Biochemist: Our 94-residue minibinder covers a patch of strands, with flanking helices and loops, on UPF0102 protein KGQ60_00550 from a Planctomycetota bacterium.

The target is MKPWIDRRLHRRYPDRLIDESLGNYGERLAAIFLKRKGYFILEQSFRTRSGEIDIVAVWRKRTVVFVEVKTWQSVLENDGGPADRVDEKKQRKITHTAMVYMKQHRLLGTPGRADVIQIILEDSDGCLSIRHFENAFPAVGSYQMLY

The starting binder is MSKKASSSDETLLEIFDPDKKEGSIQHLRKEFPEEMFALILRILINRVGNSKLSKEKKKEMLAAVRKEAKKIKDEKVRKDLLDRLDEVEKEVNQ

Folding the sequences together gives this model.
Amino acid sequence: MKPWIDRRLHRRYPDRLIDESLGNYGERLAAIFLKRKGYFILEQSFRTRSGEIDIVAVWRKRTVVFVEVKTWQSVLENDGGPADRVDEKKQRKITHTAMVYMKQHRLLGTPGRADVIQIILEDSDGCLSIRHFENAFPAVGSYQMLY
Amino acid sequence: MSKKASSSDETLLEIFDPDKKEGSIQHLRKEFPEEMFALILRILINRVGNSKLSKEKKKEMLAAVRKEAKKIKDEKVRKDLLDRLDEVEKEVNQ
Repeated sequence: MKPWIDRRLHRRYPDRLIDESLGNYGERLAAIFLKRKGYFILEQSFRTRSGEIDIVAVWRKRTVVFVEVKTWQSVLENDGGPADRVDEKKQRKITHTAMVYMKQHRLLGTPGRADVIQIILEDSDGCLSIRHFENAFPAVGSYQMLY
Repeated sequence: MSKKASSSDETLLEIFDPDKKEGSIQHLRKEFPEEMFALILRILINRVGNSKLSKEKKKEMLAAVRKEAKKIKDEKVRKDLLDRLDEVEKEVNQ
């Protein structure tokens, strides 16, 4: 799977608000990025007992997309930067939470997928990097959420 | 009440904003095939019911969804939406 990268977007995105956490800022940027790509945002910060989903969106008027947003600020991070993949335990938690969402809304026959968006804030030159991994990992126990 | 709307509730306010052209519930009916629009309506019903918005705002939003749900041509889908609306409206009114 290959990510879609857009490194030329820093001037087209709003600045971080004074009281905004890094995670909330990244989620806000990801939502703007997705809207600009033609996604329709259904909700943000969906939570259950078993987990949470940062963004739920619709792609091409048919596919429900569950998005995990990972945000880094390179100057403030000491652990070597963002990982390219969500670890297997996190994948299962997201997939389970997505299935709960689909059941709750009677969507189990609808195409669904899990995406990852990585946002890197590069303070040294004010650059913003967004990597979008479409269909980043399979649904647990079913490929019917693909497409 | 001192509770503030979540980012999920803010997105919901945009969808039900009567002044918003794109992304509003009326625009969505024209933009999506009926099957997907019906699914969107079902998602919205549950989100409104689970939101931290005021009772009055929830009632307004559910009324807007009901208006669109009545236009769904597929009888089984329409009934499912209206039944779910009835359930959530009762919960909101409690």

Structural biologist: Every structure here, and every gain, loss or tie, is a computational estimate, not a measurement. Each mutant is compared with the baseline, the best design up to that point.

Biochemist: Evaluate E31D+I40W: better, worse or equivalent?

Structural biologist: A worse binder, by prediction. In the baseline, E31 on helix 2 hydrogen-bonds through backbone to target K61, and I40 on helix 3 rests against target L42. The mutant cannot be placed reliably. Tryptophan may be too bulky there, but the edits are not separated.

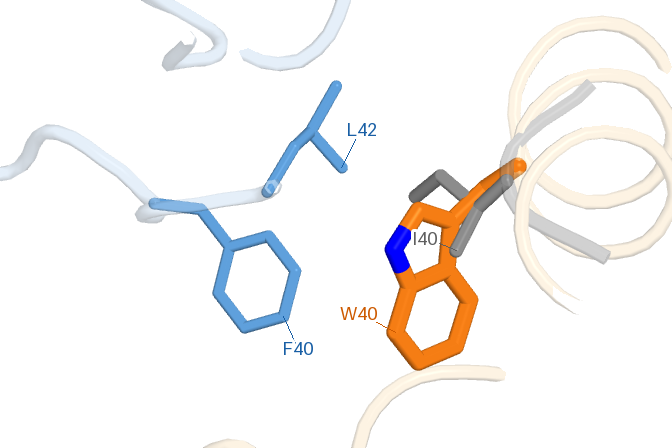
I40W is shown near target F40 and L42, with the old side chain gray, the new one orange and target residues blue. Each close-up shows one of several predicted models, with close polar atoms joined by dashes; only those that persist from model to model count as bonds in the text.

Biochemist: Is N50K a poorer binder than the baseline?

Structural biologist: No, it is predicted to be equivalent. Either side chain at this helix 3 position only grazes target Q104. Some neighboring contacts drop out, including binder N46's hydrogen bond to target H105, at no apparent cost.

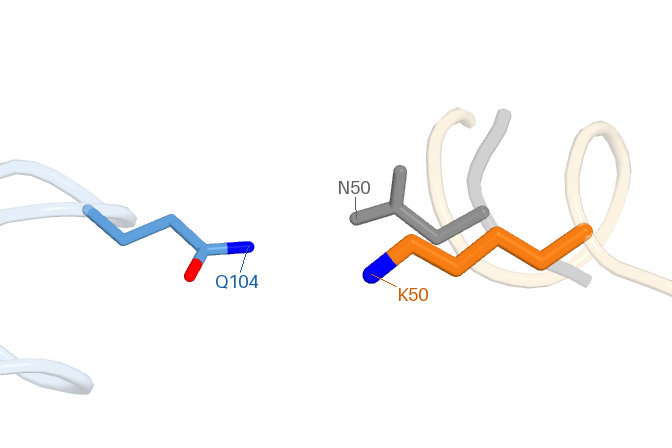
N50K is shown with target Q104.

Biochemist: Which describes S7K+E35D, stronger or weaker?

Structural biologist: Stronger in the prediction, so it becomes the baseline. On helix 1, S7 merely brushes target Q44 and S45, whereas the longer lysine lies against N24 and Q44 and hydrogen-bonds to N24's backbone. On helix 3, E35 has no stable partner, while aspartate forms a salt bridge with target R62. Either edit could supply the gain.

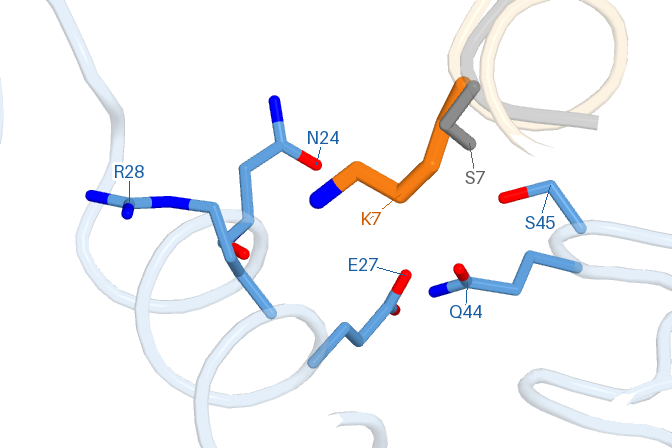
S7K is shown with target N24, E27, R28, Q44 and S45.

Biochemist: Is R47I+N50K harmful or helpful?

Structural biologist: Helpful, the prediction says, and both edits carry forward. On helix 3, R47 forms a salt bridge with target E43 and a hydrogen bond to L42's backbone. Isoleucine simply packs against E43, K50 skims the surface, and binder T11 gains contact with target I41. N50K alone is neutral on the earlier baseline, which points tentatively to isoleucine, perhaps a snugger fit than flexible arginine.

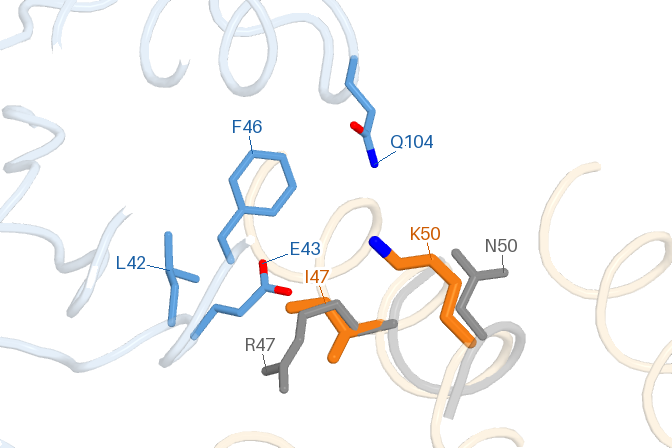
R47I and N50K are shown with target L42, E43, F46 and Q104.

Biochemist: Is the interaction likely to be reinforced by K3R+K7Y?

Structural biologist: No, it is predicted to be severely undermined. In this baseline K7 hydrogen-bonds to target N24 and pairs with E27. Tyrosine instead lies against target A31, I41 and Q44 and hydrogen-bonds to K35. Binder position 3, a loop residue without a regular partner, now puts arginine near the target's R47, another positive charge. The binder shifts and its T11 loses contacts. Lost charge pairing and new repulsion are both plausible causes.

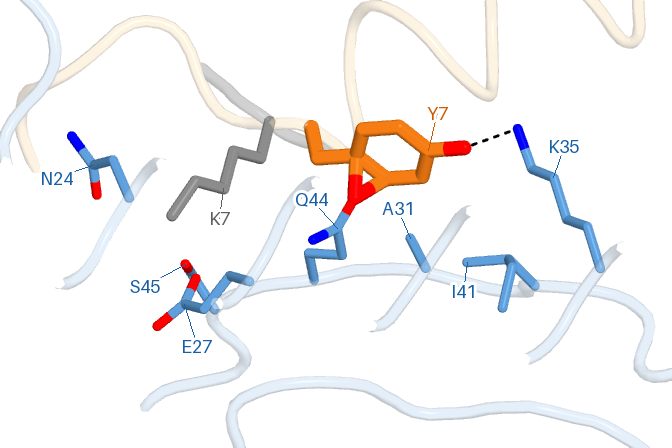
K7Y is shown with target N24, E27, A31, K35, I41, Q44 and S45.

Biochemist: Is E31M predicted to improve on the baseline?

Structural biologist: No, they are roughly equal. The backbone hydrogen bond to target K61 disappears, and methionine only grazes target G38. That bond seems dispensable.

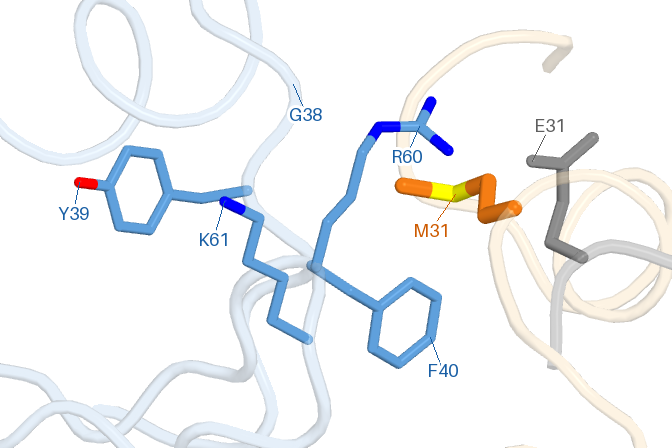
E31M is shown with target G38, Y39, F40, R60 and K61.

Biochemist: How does D80W rate: better, worse or equivalent?

Structural biologist: Worse, as modelled. D80 on helix 5 forms a salt bridge with R106 in a target loop. Tryptophan hardly reaches R106, and binder R42 stops packing against it too. Perhaps the acid offsets the repulsion between those arginines, or the large ring fits poorly.

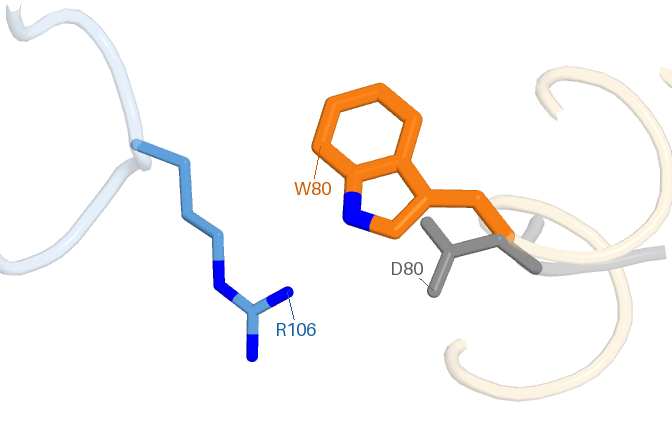
D80W is shown with target R106.

Biochemist: Does L28H make a poorer binder?

Structural biologist: No, the computed binding is equivalent. Histidine on helix 2 sits against target F40 as leucine does, although binder I40 loses touch with target L42. A flat ring can apparently cover this aromatic surface too.

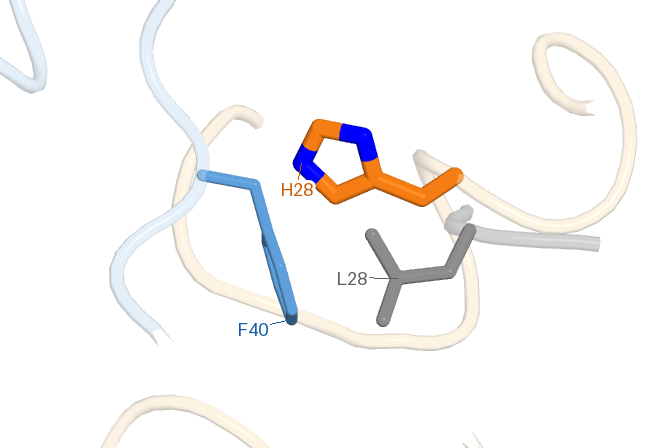
L28H is shown with target F40.

Biochemist: Is I43E+I47N stronger or weaker?

Structural biologist: Much weaker, by prediction. I43 on helix 3 nestles among target L42, H105 and L107. Glutamate keeps L42 and hydrogen-bonds to H105, but loses L107. N47 trades packing against target E43 for a hydrogen bond to L42's backbone, and binder R42 and D80 lose their hold on target R106. The new hydrogen bonds probably cannot repay the cost of burying polar groups, especially a charge, though blame cannot be divided.

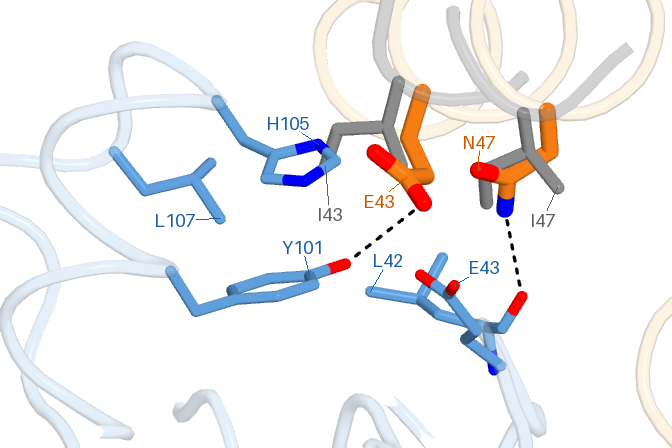
I43E and I47N are shown with target L42, E43, Y101, H105 and L107.

Biochemist: Does R42T+D80Y harm or help?

Structural biologist: Neither, according to the prediction. Both positions let go of target R106, while binder I40 and I47 gain packing on the target's strands. So the D80 salt bridge is not essential. Removing R42's repulsion at the same time may compensate for its loss.

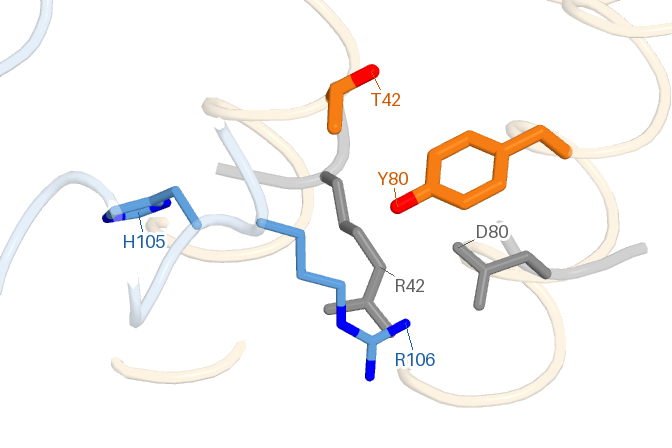
R42T and D80Y are shown with target H105 and R106.

Biochemist: Should I47V reinforce the interaction?

Structural biologist: No, it is expected to undermine it. Both residues pack against target E43, so the contacts do not explain the drop. Isoleucine's extra carbon may fill the space better.

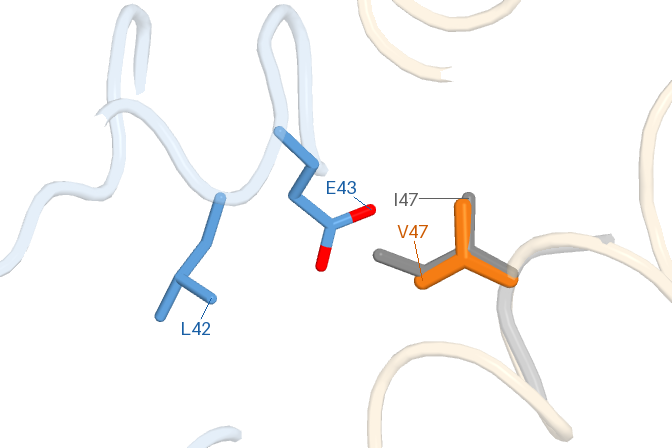
I47V is shown with target L42 and E43.

Biochemist: Would L39K be an improvement?

Structural biologist: Yes, a predicted improvement, and it joins the baseline. Lysine on helix 3 keeps leucine's packing against target L107 and adds a hydrogen bond to T110. Its hydrocarbon stem and charged tip seem to suit this partly polar loop, even though binder K7 and T11 lose contacts with target Q44.

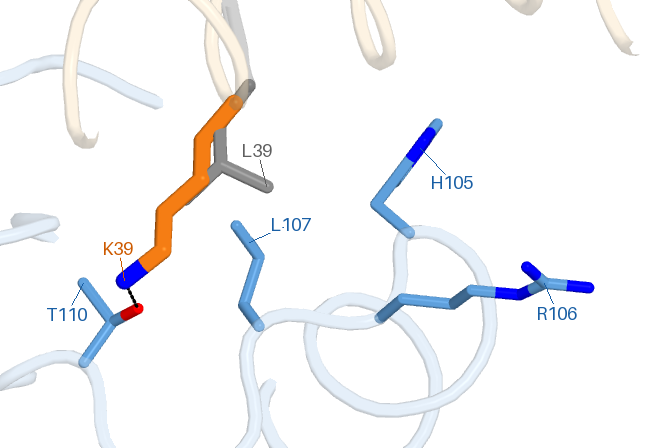
L39K is shown with target H105, R106, L107 and T110.

Biochemist: Evaluate E14M+M36K.

Structural biologist: A far worse binder in the model. On helix 1, methionine gives up E14's salt bridge with target K35. On helix 3, M36 packs against target V58, R62 and T110, whereas lysine only brushes K61 and R62, which share its charge. Either loss could be responsible, and a new salt bridge between binder K50 and target E43 does not rescue the mutant.

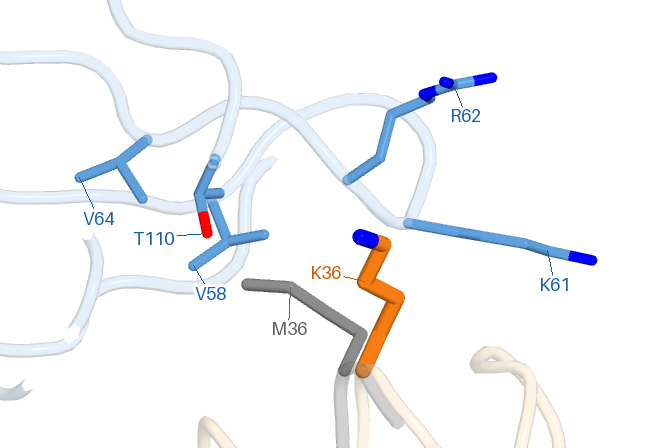
M36K is shown with target V58, K61, R62, V64 and T110.

Biochemist: Is E31Q+R42F poorer than the baseline?

Structural biologist: No, it is predicted to bind equivalently. Glutamine loses the hydrogen bond to target K61. Phenylalanine removes the repulsion with target R106 and lies against both it and H105, but binder D80's salt bridge goes. These changes may cancel.

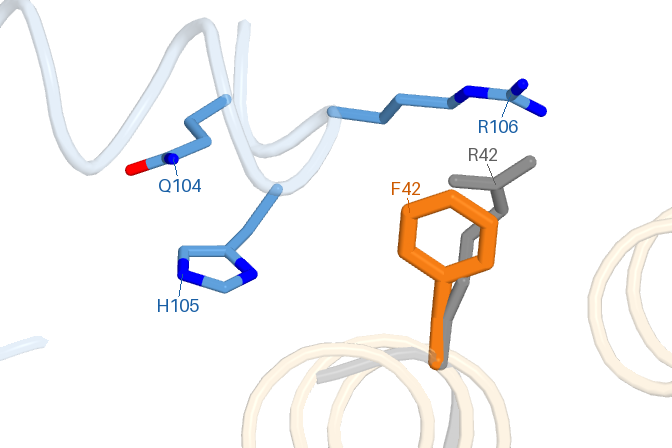
R42F is shown with target Q104, H105 and R106.

Biochemist: Which fits T11V+M36F, stronger or weaker?

Structural biologist: Neither; the computed binding is about the same. Valine on helix 1 extends threonine's contact with target I41 to L42 and Q44. Phenylalanine keeps methionine's partners and adds target K61. Nonpolar replacements seem tolerated here, but more contact brings no gain.

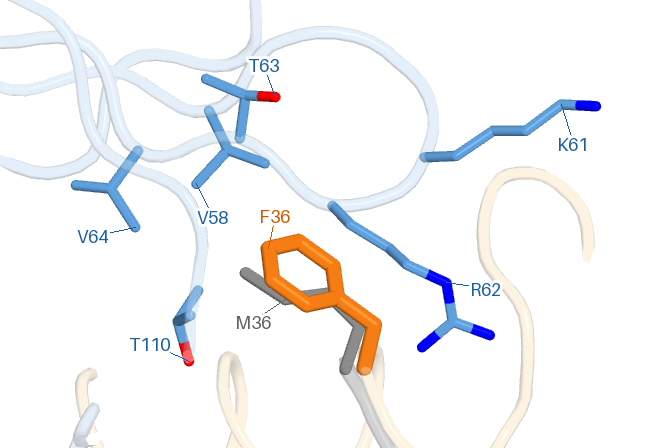
M36F is shown with target V58, K61, R62, T63, V64 and T110.

Biochemist: Which design comes out best overall?

Structural biologist: The one carrying S7K+E35D+L39K+R47I+N50K. It is predicted to bind far better than the start, with a confidently modelled interface.

Its sequence is MSKKASKSDETLLEIFDPDKKEGSIQHLRKEFPEDMFAKILRILINIVGKSKLSKEKKKEMLAAVRKEAKKIKDEKVRKDLLDRLDEVEKEVNQ

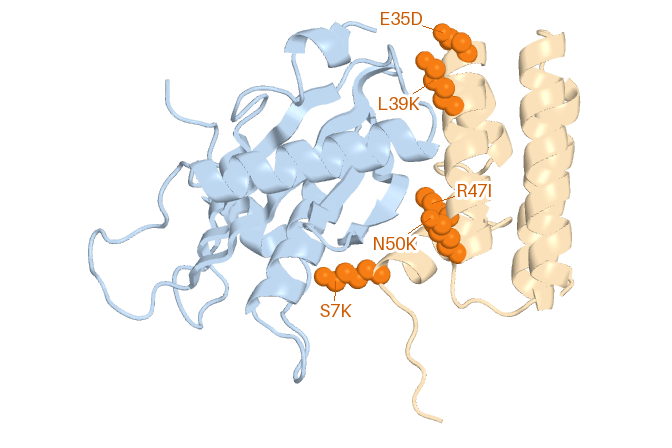
The final complex has the target in pale blue, the binder in pale orange and side chains that differ from the start as orange spheres.

Biochemist: So what does this target want from a binder?

Structural biologist: The predictions favor a largely nonpolar center: binder I15, L28 and F32 over target F40, methionine or phenylalanine at 36 against V58, and isoleucines at 40 and 43 over L42. Position 47, against target E43, prefers isoleucine to valine.

Around that center, they favor long side chains with matching polar tips: binder K7 toward target N24 and E27, E14 toward K35, and K39 along L107 to T110. Only the gain from K39 is isolated by a single edit. Binder positions 28, 31, 42 and 50 tolerate some variation.

Avoid tryptophan at 80 while R42 remains. Judging from paired edits, also be wary of tryptophan at 40, buried charge at 36 or 43, arginine at 3, and giving up the charges at 7 and 14.